Client: What is the target, and where does the binder sit?

Consultant: The target comes from a vertebrate protein containing the S1 domain of the exosome complex exonuclease RRP44. The site spans strands bearing hydrophobic and charged side chains, nearby loops and the start of the chain.

Client: Here is the target sequence: MAQYAQRSSVAFHMQLFFKSKGVVSEEGFVLFVRKNAVVVLIPKYGLEGTVFFDSKDLKLNVTFDEEGPTLCVEGIGLNMFDRVCVRVSLDSSNLQHQRIRMHLVRPEV

And this is the starting nanobody: QVQLQESGGGLVQAGGSLRLSCAASGFTFSSWIMGWYRQAPGKEREFVAAINTRGRTLYADSVKGRFTISRDNAKNTVYLQMNSLKPEDTAVYYCAAYYDRNDQGISYWGQGTQVTVSS

Co-folded model of the target and the binder:
């Protein structure tokens, strides 16, 4: 019997959780490597988010190697399924479309 | 429509083996990361294994060496071979699929298949 898969999204209770906790560091792993970003899964919550490395303020040295794919940030390579630690917070700048934000903690770039 | 249909669950004695399958449709299977999670009664859902688009694998420590994830892109199917099963492996096992997009990955879940390991 065929079953339609449930699309995952940030559940409302997860938004409330991070709103109450503020900034939380979590272990995760890289799912996808993009030209200026990595997508990270946090298995503890089943939560996905994107870590961007194109900050206008920091001007990080970022290079992308399609062969991996690998994203090199300040000489540190990030590959699919690498274990990472990310800082997670709720971005409430748009109250109608609150978003989970993630920043890389380990490795430090 | 994305569809994920798990099969292969059942009752097995400790030390035994089961092979779970997850048939997928409604997307370009070879471009997706596939995985397995499990949830025992009264516990949080936990990660079991994942396999990426290049065939690399990742396992939870509790199953490493006993479980093997694999995929057959021609059949749009991901498998979980579970060997040396323990009563602690008793859970509903869920197939998961992760889809790459420009700004954020999207994930989907099946309805699950029950695995019960008796002592």
């Amino acid at each position: 019997m065929a079953q339609y898969a449930q699309r995952s999204s940030v559940a409302f209770h997860m938004q409330l959780f991070f709103k109450s906790k503020g900034v939380v560091s979590e272990e995760g792993f890289v799912l996808f490597v993009r030209k200026n970003a990595v997508v990270v899964l946090i298995p503890k919550y089943g939560l996905e988010g994107t870590v961007f490395f194109d900050s206008k303020d920091l001007k990080l040295n970022v290079t992308f190697d399609e062969e991996g794919p690998t994203l090199c940030v300040e000489g540190i390579g990030l590959n699919m399924f690498d274990r990472v630690c990310v800082r997670v917070s709720l971005d409430s700048s748009n109250l109608q479309h609150q978003r989970i934000r993630m920043h890389l903690v380990r490795p430090e770039v | 429509q994305v569809q994920l249909q798990e099969s292969g669950g059942g009752l097995v004695q400790a030390g035994g083996s089961l092979r779970l399958s997850c048939a997928a449709s409604g997307f370009t299977f070879s471009s997706w990361i596939m995985g397995w999670y499990r949830q025992a009664p009264g516990k949080e859902r936990e990660f079991v294994a994942a396999i990426n688009t290049r065939g690399r694998t990742l396992y939870a420590d509790s199953v490493k060496g006993r479980f093997t994830i694999s995929r057959d892109n021609a059949k749009n199917t991901v498998y979980l071979q579970m060997n040396s099963l323990k009563p602690e492996d008793t859970a509903v096992y869920y197939c998961a699929a992760y889809y790459d997009r420009n700004d954020q990955g999207i994930s989907y879940w099946g309805q699950g298949t029950q695995v019960t390991v008796s002592s």

Consultant: Both are numbered sequentially, without an antibody scheme. Every structure and binding outcome here is computed, and none is measured. Each round is compared with the parent, the best design so far.

Client: What does L58D, in the binder's CDR2, do?

Consultant: It is predicted to bind far worse. L58 rests against the target's F29 and F81, so aspartate puts a charge beside two aromatic rings. That may be costly in this parent, but the variant cannot be placed reliably enough to tell.

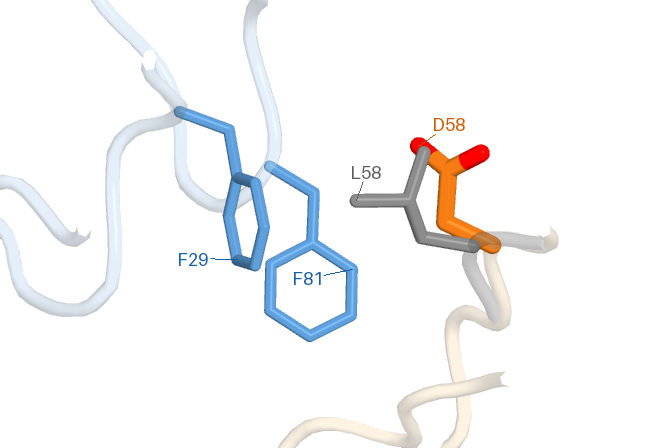
L58D laid onto the earlier pose near target F29 and F81, with the old side chain gray, the new one orange and target residues blue. The close-ups each come from a single predicted structure, whose polar contacts are dashed; the discussion ignores those that don't recur across predictions.

Client: How about I33F in CDR1 with Y98N in CDR3?

Consultant: The pair ranks far lower. Both original residues touch target L31 and F32, with I33 also reaching F81 and Y98 reaching L41 and E48. No dependable pose emerges. Phenylalanine might crowd this patch and asparagine might leave it uncovered, but their effects cannot be separated.

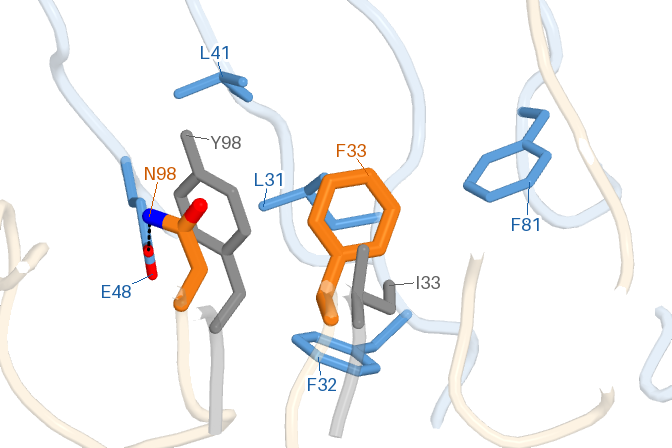
I33F and Y98N with target L31, F32, L41, E48 and F81.

Client: And I33V together with T57S in CDR2?

Consultant: This variant comes out ahead in the prediction and becomes the parent. Valine, one carbon smaller, keeps the contacts with target L31, F32 and F81, while serine, like threonine, only grazes F81. The contacts do not explain the gain, and neither substitution can take sole credit.

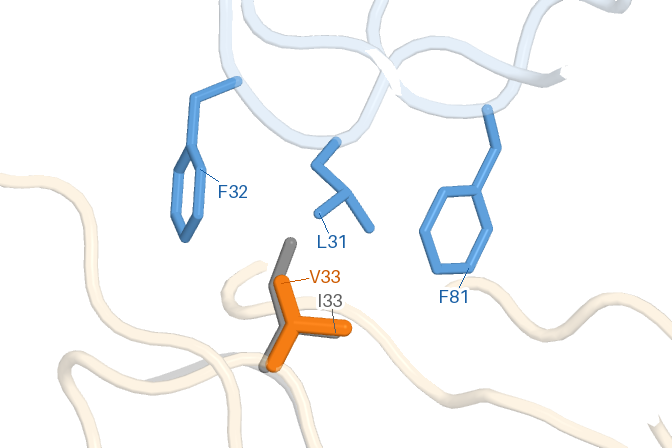
I33V beside target L31, F32 and F81.

Client: What happens with A50S in CDR2 plus Y98F?

Consultant: Predicted affinity decreases sharply. In the parent, A50 meets target F81, and Y98 meets target L31 and L41. The variant adds a hydroxyl at one hydrophobic contact and removes one at the other. Either could matter, and its pose is too uncertain to decide.

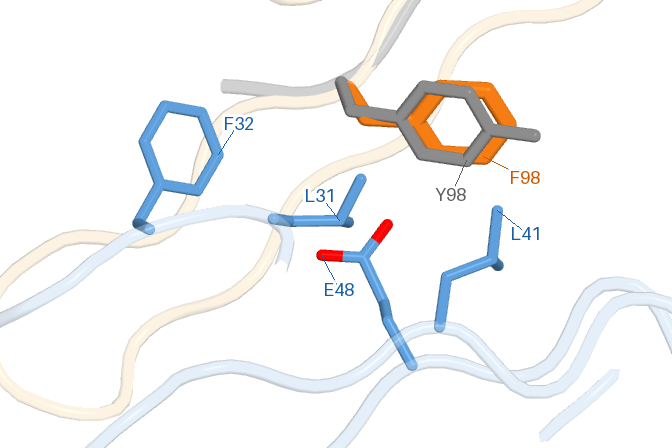
Y98F laid onto the earlier pose, with target L31, F32, L41 and E48.

Client: Where does Q104Y, in CDR3, rank?

Consultant: About level with the parent, which stays. Glutamine only brushes the target's T50 and I100, and tyrosine finds no lasting partner, so the ring seems to add nothing. Binder Y108 also loses its contact with target R7, at no evident cost.

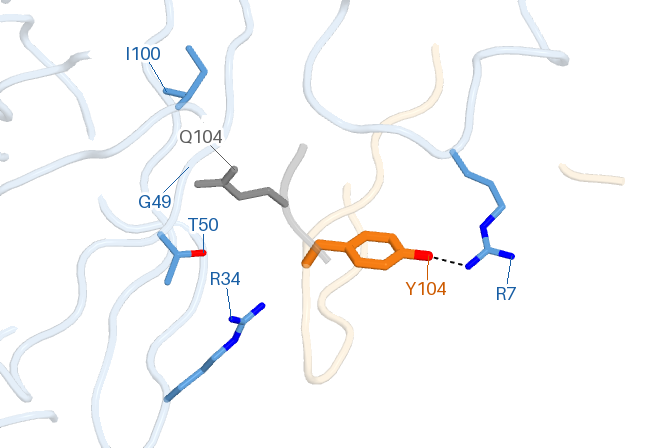
Q104Y with target R7, R34, T50 and I100.

Client: What about R56I in CDR2?

Consultant: Predicted binding is essentially unchanged, so arginine remains. It lies just within reach of target M80 and F81, and isoleucine skims F81 alone. In this parent, the position appears too peripheral for a hydrophobic side chain to pay off.

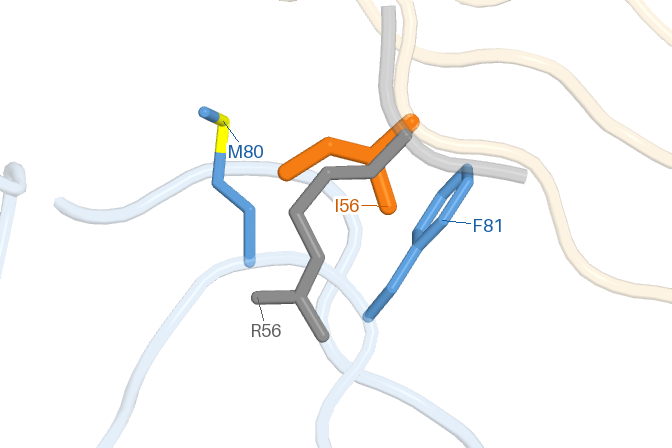
R56I near target M80 and F81.

Client: How does L58D fare on the parent carrying V33 and S57?

Consultant: This time it ranks about the same, and is not kept. Aspartate gives up leucine's packing against target F81, but still touches F29 and forms a salt bridge with R83. Among other shifts, binder R54 and R56 gain hydrogen bonds to the target backbone. These gains may offset the loss, so a substitution's cost can depend on the surrounding sequence.

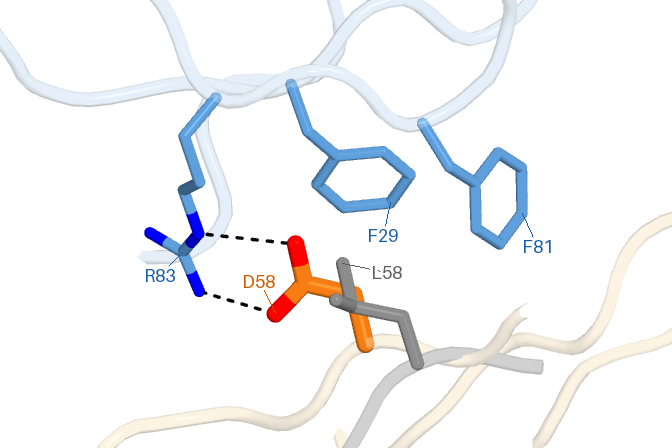
L58D with target F29, F81 and R83.

Client: What comes of reversing a CDR3 charge with R101E?

Consultant: The prediction hardly moves, and the parent stands. R101 hydrogen-bonds to target R34 through its backbone, whereas glutamate holds no stable contact. That bond looks dispensable, and an opposite charge nearby does not guarantee a salt bridge.

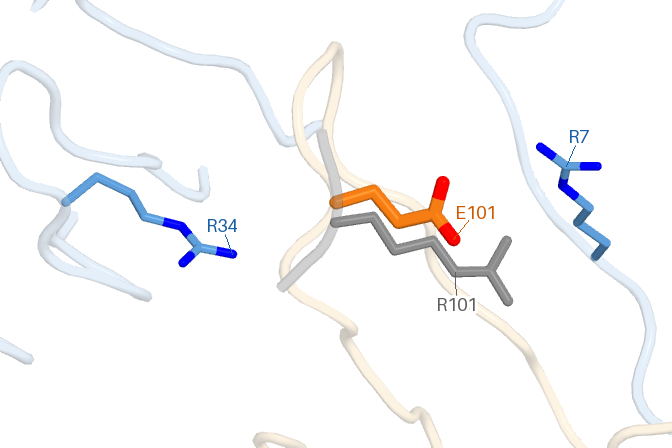
R101E near target R7 and R34.

Client: And Y98I by itself?

Consultant: It is inferior by the score. Tyrosine spans target L31 and L41, while isoleucine reaches only L31. A shorter, branched side chain probably covers less of this surface, which suggests that being hydrophobic is not enough here.

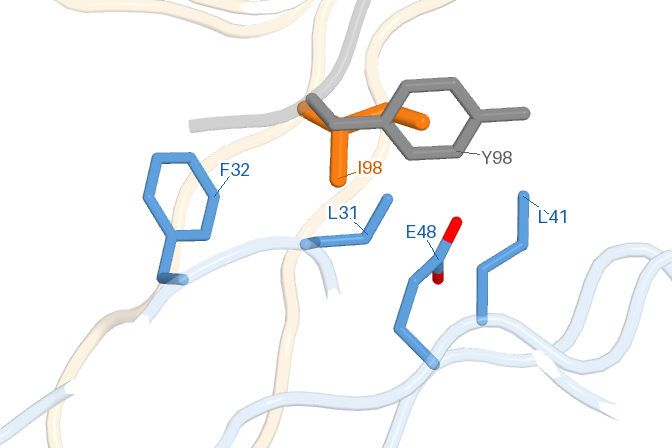
Y98I with target L31, F32, L41 and E48.

Client: What does S107Q do, further along CDR3?

Consultant: It ties with the parent, more or less, and serine stays. The backbone hydrogen bond to target S8 disappears, leaving glutamine in faint contact with R7, G46 and E48. Binder Y98 picks up target F32 and binder D103 picks up target R34, perhaps in compensation.

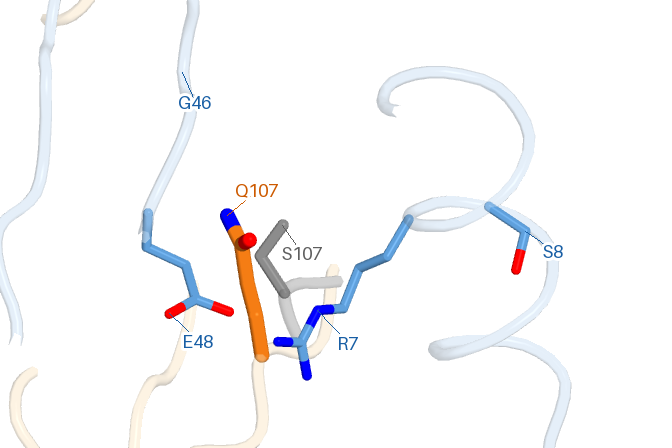
S107Q with target R7, S8, G46 and E48.

Client: How about its neighbour, I106W?

Consultant: Predicted affinity increases, and W106 is carried forward. Yet isoleucine lies against target R7, which tryptophan scarcely touches. Elsewhere, binder Q1, Y98 and D103 gain contacts with target Y4, F32 and R34, respectively, while some others are lost, including binder S107's bond to target S8. The benefit may be indirect, with the bulky ring changing how the loop settles.

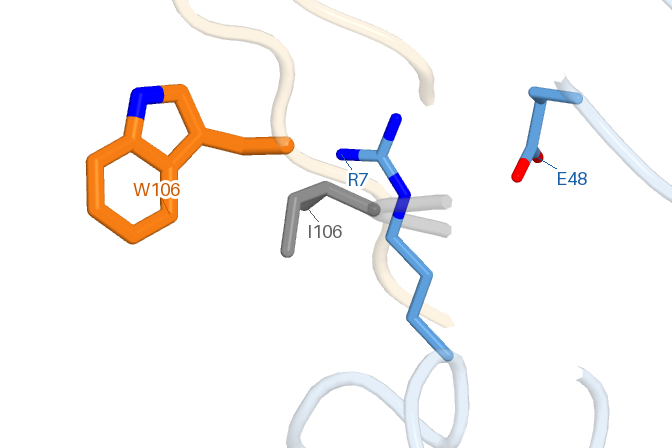
I106W near target R7 and E48.

Client: What is the result of D100I, also in CDR3?

Consultant: The variant comes out behind in the prediction. Aspartate sits against target F32 and forms a salt bridge with R34. Isoleucine cannot pair with that charge, and in a shifted pose it meets target P69 and M80 instead. Binder V33 loses target F32, and framework F47 loses target F29. The salt bridge plausibly helps hold the binder in register.

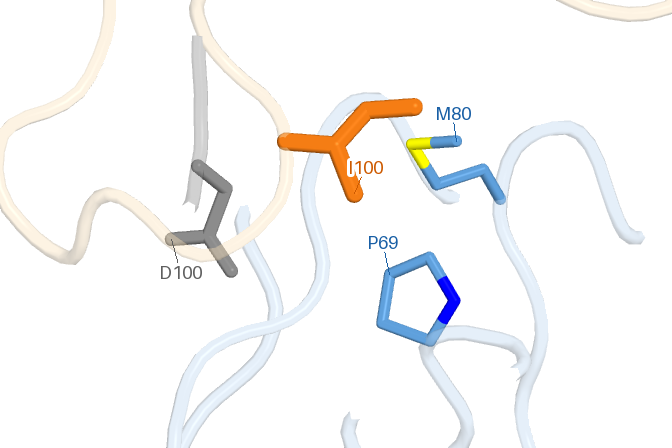
D100I with target P69 and M80, the old binder laid onto the new pose.

Client: And G105L in the same loop?

Consultant: It is predicted to bind better, making it the new parent. Glycine has no side chain and only skirts target R7 and R34. Leucine reaches L31, F32, V39 and E48 on the target's strands, probably burying more of the hydrophobic patch that binder V33 and Y98 already use. That apparently outweighs losing binder Q1's hydrogen bond to target Y4.

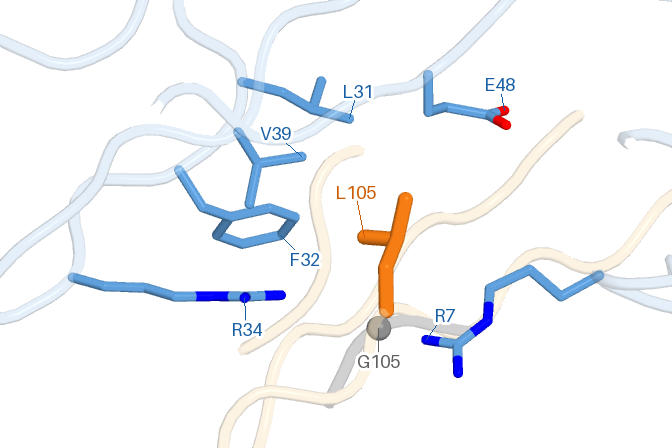
G105L with target R7, L31, F32, R34, V39 and E48.

Client: What about Y108T, at the end of CDR3?

Consultant: There is little difference by the score, so tyrosine is retained. Its contact with target Y4 gives way to a threonine contact with A5, while binder Q1 takes up target Y4 and binder W32 meets target A5. This stretch of the target seems to accept several arrangements.

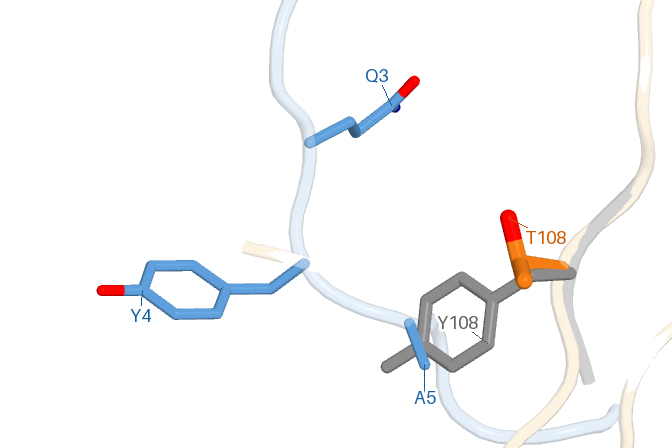
Y108T beside target Q3, Y4 and A5.

Client: How do T53S and R54T do together in CDR2?

Consultant: They rank alongside the parent and are not adopted. Position 53 grazes target M80 either way. R54 donates hydrogen bonds to the backbone of target E67 and G68, whereas the shorter threonine merely brushes G68 and M80. Those bonds may be worth little because water can replace them.

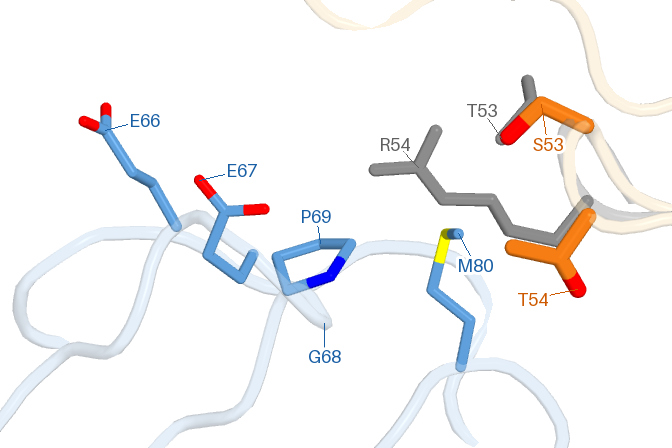
T53S and R54T near target E66, E67, G68, P69 and M80.

Client: And R54K with Q104E?

Consultant: Predicted affinity holds roughly steady, leaving the parent in place. Lysine keeps the positive charge but loses arginine's hydrogen bonds, again suggesting that they contribute little. At binder position 104, glutamate stays as marginal to target R34 as glutamine, forming no salt bridge.

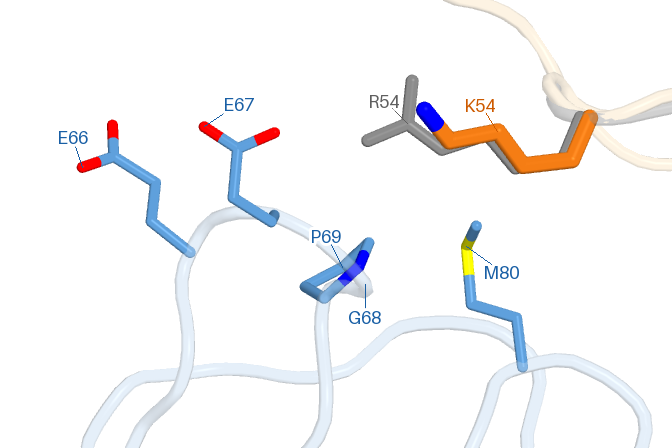
R54K near target E66, E67, G68, P69 and M80.

Client: What happens with Y98P and D100G?

Consultant: They fall far behind in the prediction, and the binder adopts a different pose. Of tyrosine's contacts with target L31, F32 and E48, proline keeps only F32. Glycine loses both the F32 contact and the salt bridge to target R34. Both substitutions could also reshape CDR3, since proline restricts the backbone and glycine loosens it, but their shares of the loss are unknown.

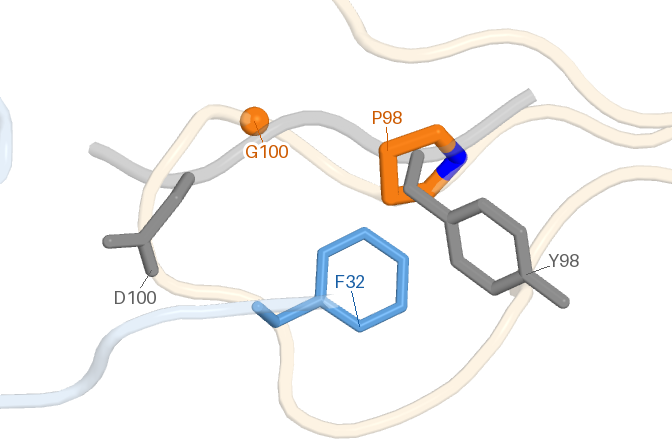
Y98P and D100G with target F32, the old binder laid onto the new pose.

Client: How about S57F with Y98M?

Consultant: This combination is far inferior by the score. Position 57 remains barely in touch with target F81, and methionine retains only F32 of tyrosine's three partners. Binder V33 and L105 also lose target L31, and binder F47 trades target F29 for L41. A flexible chain may support this cluster less well than a flat ring, although S57F could contribute too.

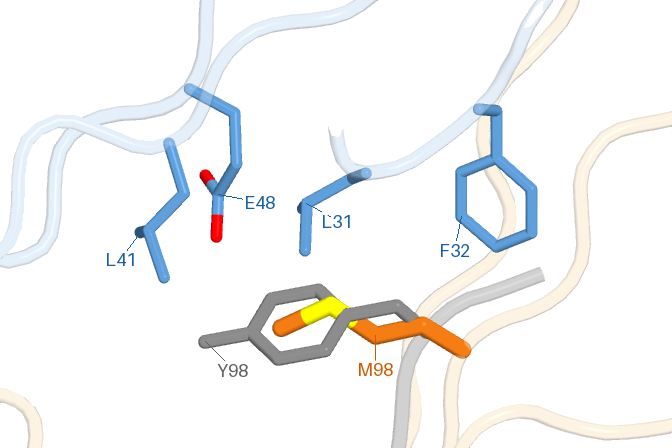
Y98M with target L31, F32, L41 and E48.

Client: Which design ranks highest overall?

Consultant: The one carrying I33V, T57S, G105L and I106W. It is predicted to bind far better than the start, and its interface is modelled with confidence.

Its sequence is: QVQLQESGGGLVQAGGSLRLSCAASGFTFSSWVMGWYRQAPGKEREFVAAINTRGRSLYADSVKGRFTISRDNAKNTVYLQMNSLKPEDTAVYYCAAYYDRNDQLWSYWGQGTQVTVSS

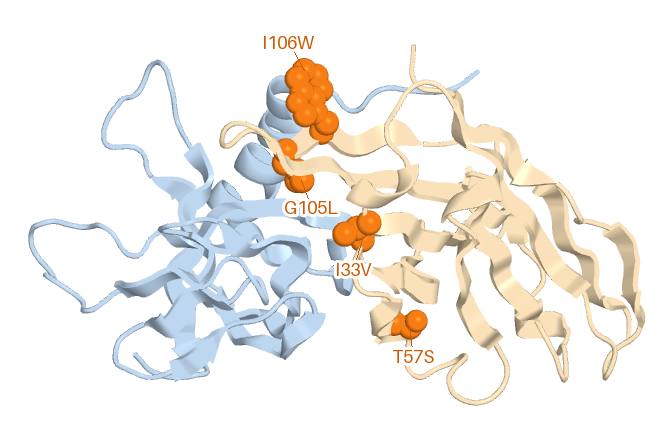
The whole final complex, with the target pale blue, the binder pale orange and the side chains that differ from the start as orange spheres.

Client: So what does this target want from a binder?

Consultant: The predictions favor close hydrophobic cover of target L31, F32 and F81. On the binder, that means a compact valine at 33, tested only alongside S57, a leucine at 105 and a tyrosine at 98. Every variant replacing Y98 ranks lower, though only Y98I isolates the position. Beside this cluster, they favor aspartate at 100 to pair with target R34, and tryptophan at 106, perhaps for its effect on the loop.

Binder F47, A50, N52 and L58 extend the cover over target F29 and F81. Leucine is the safer choice at 58, since aspartate is tolerated in one parent and very costly in another. The substitutions tried at binder positions 53, 54, 56, 101, 104, 107 and 108 make little predicted difference, even where hydrogen bonds disappear.

The predictions argue against giving up the Y98 side chain or the D100 charge. They also counsel caution with I33F, A50S and S57F, each of which appears only together with a substitution at 98, in a variant that ranks far lower.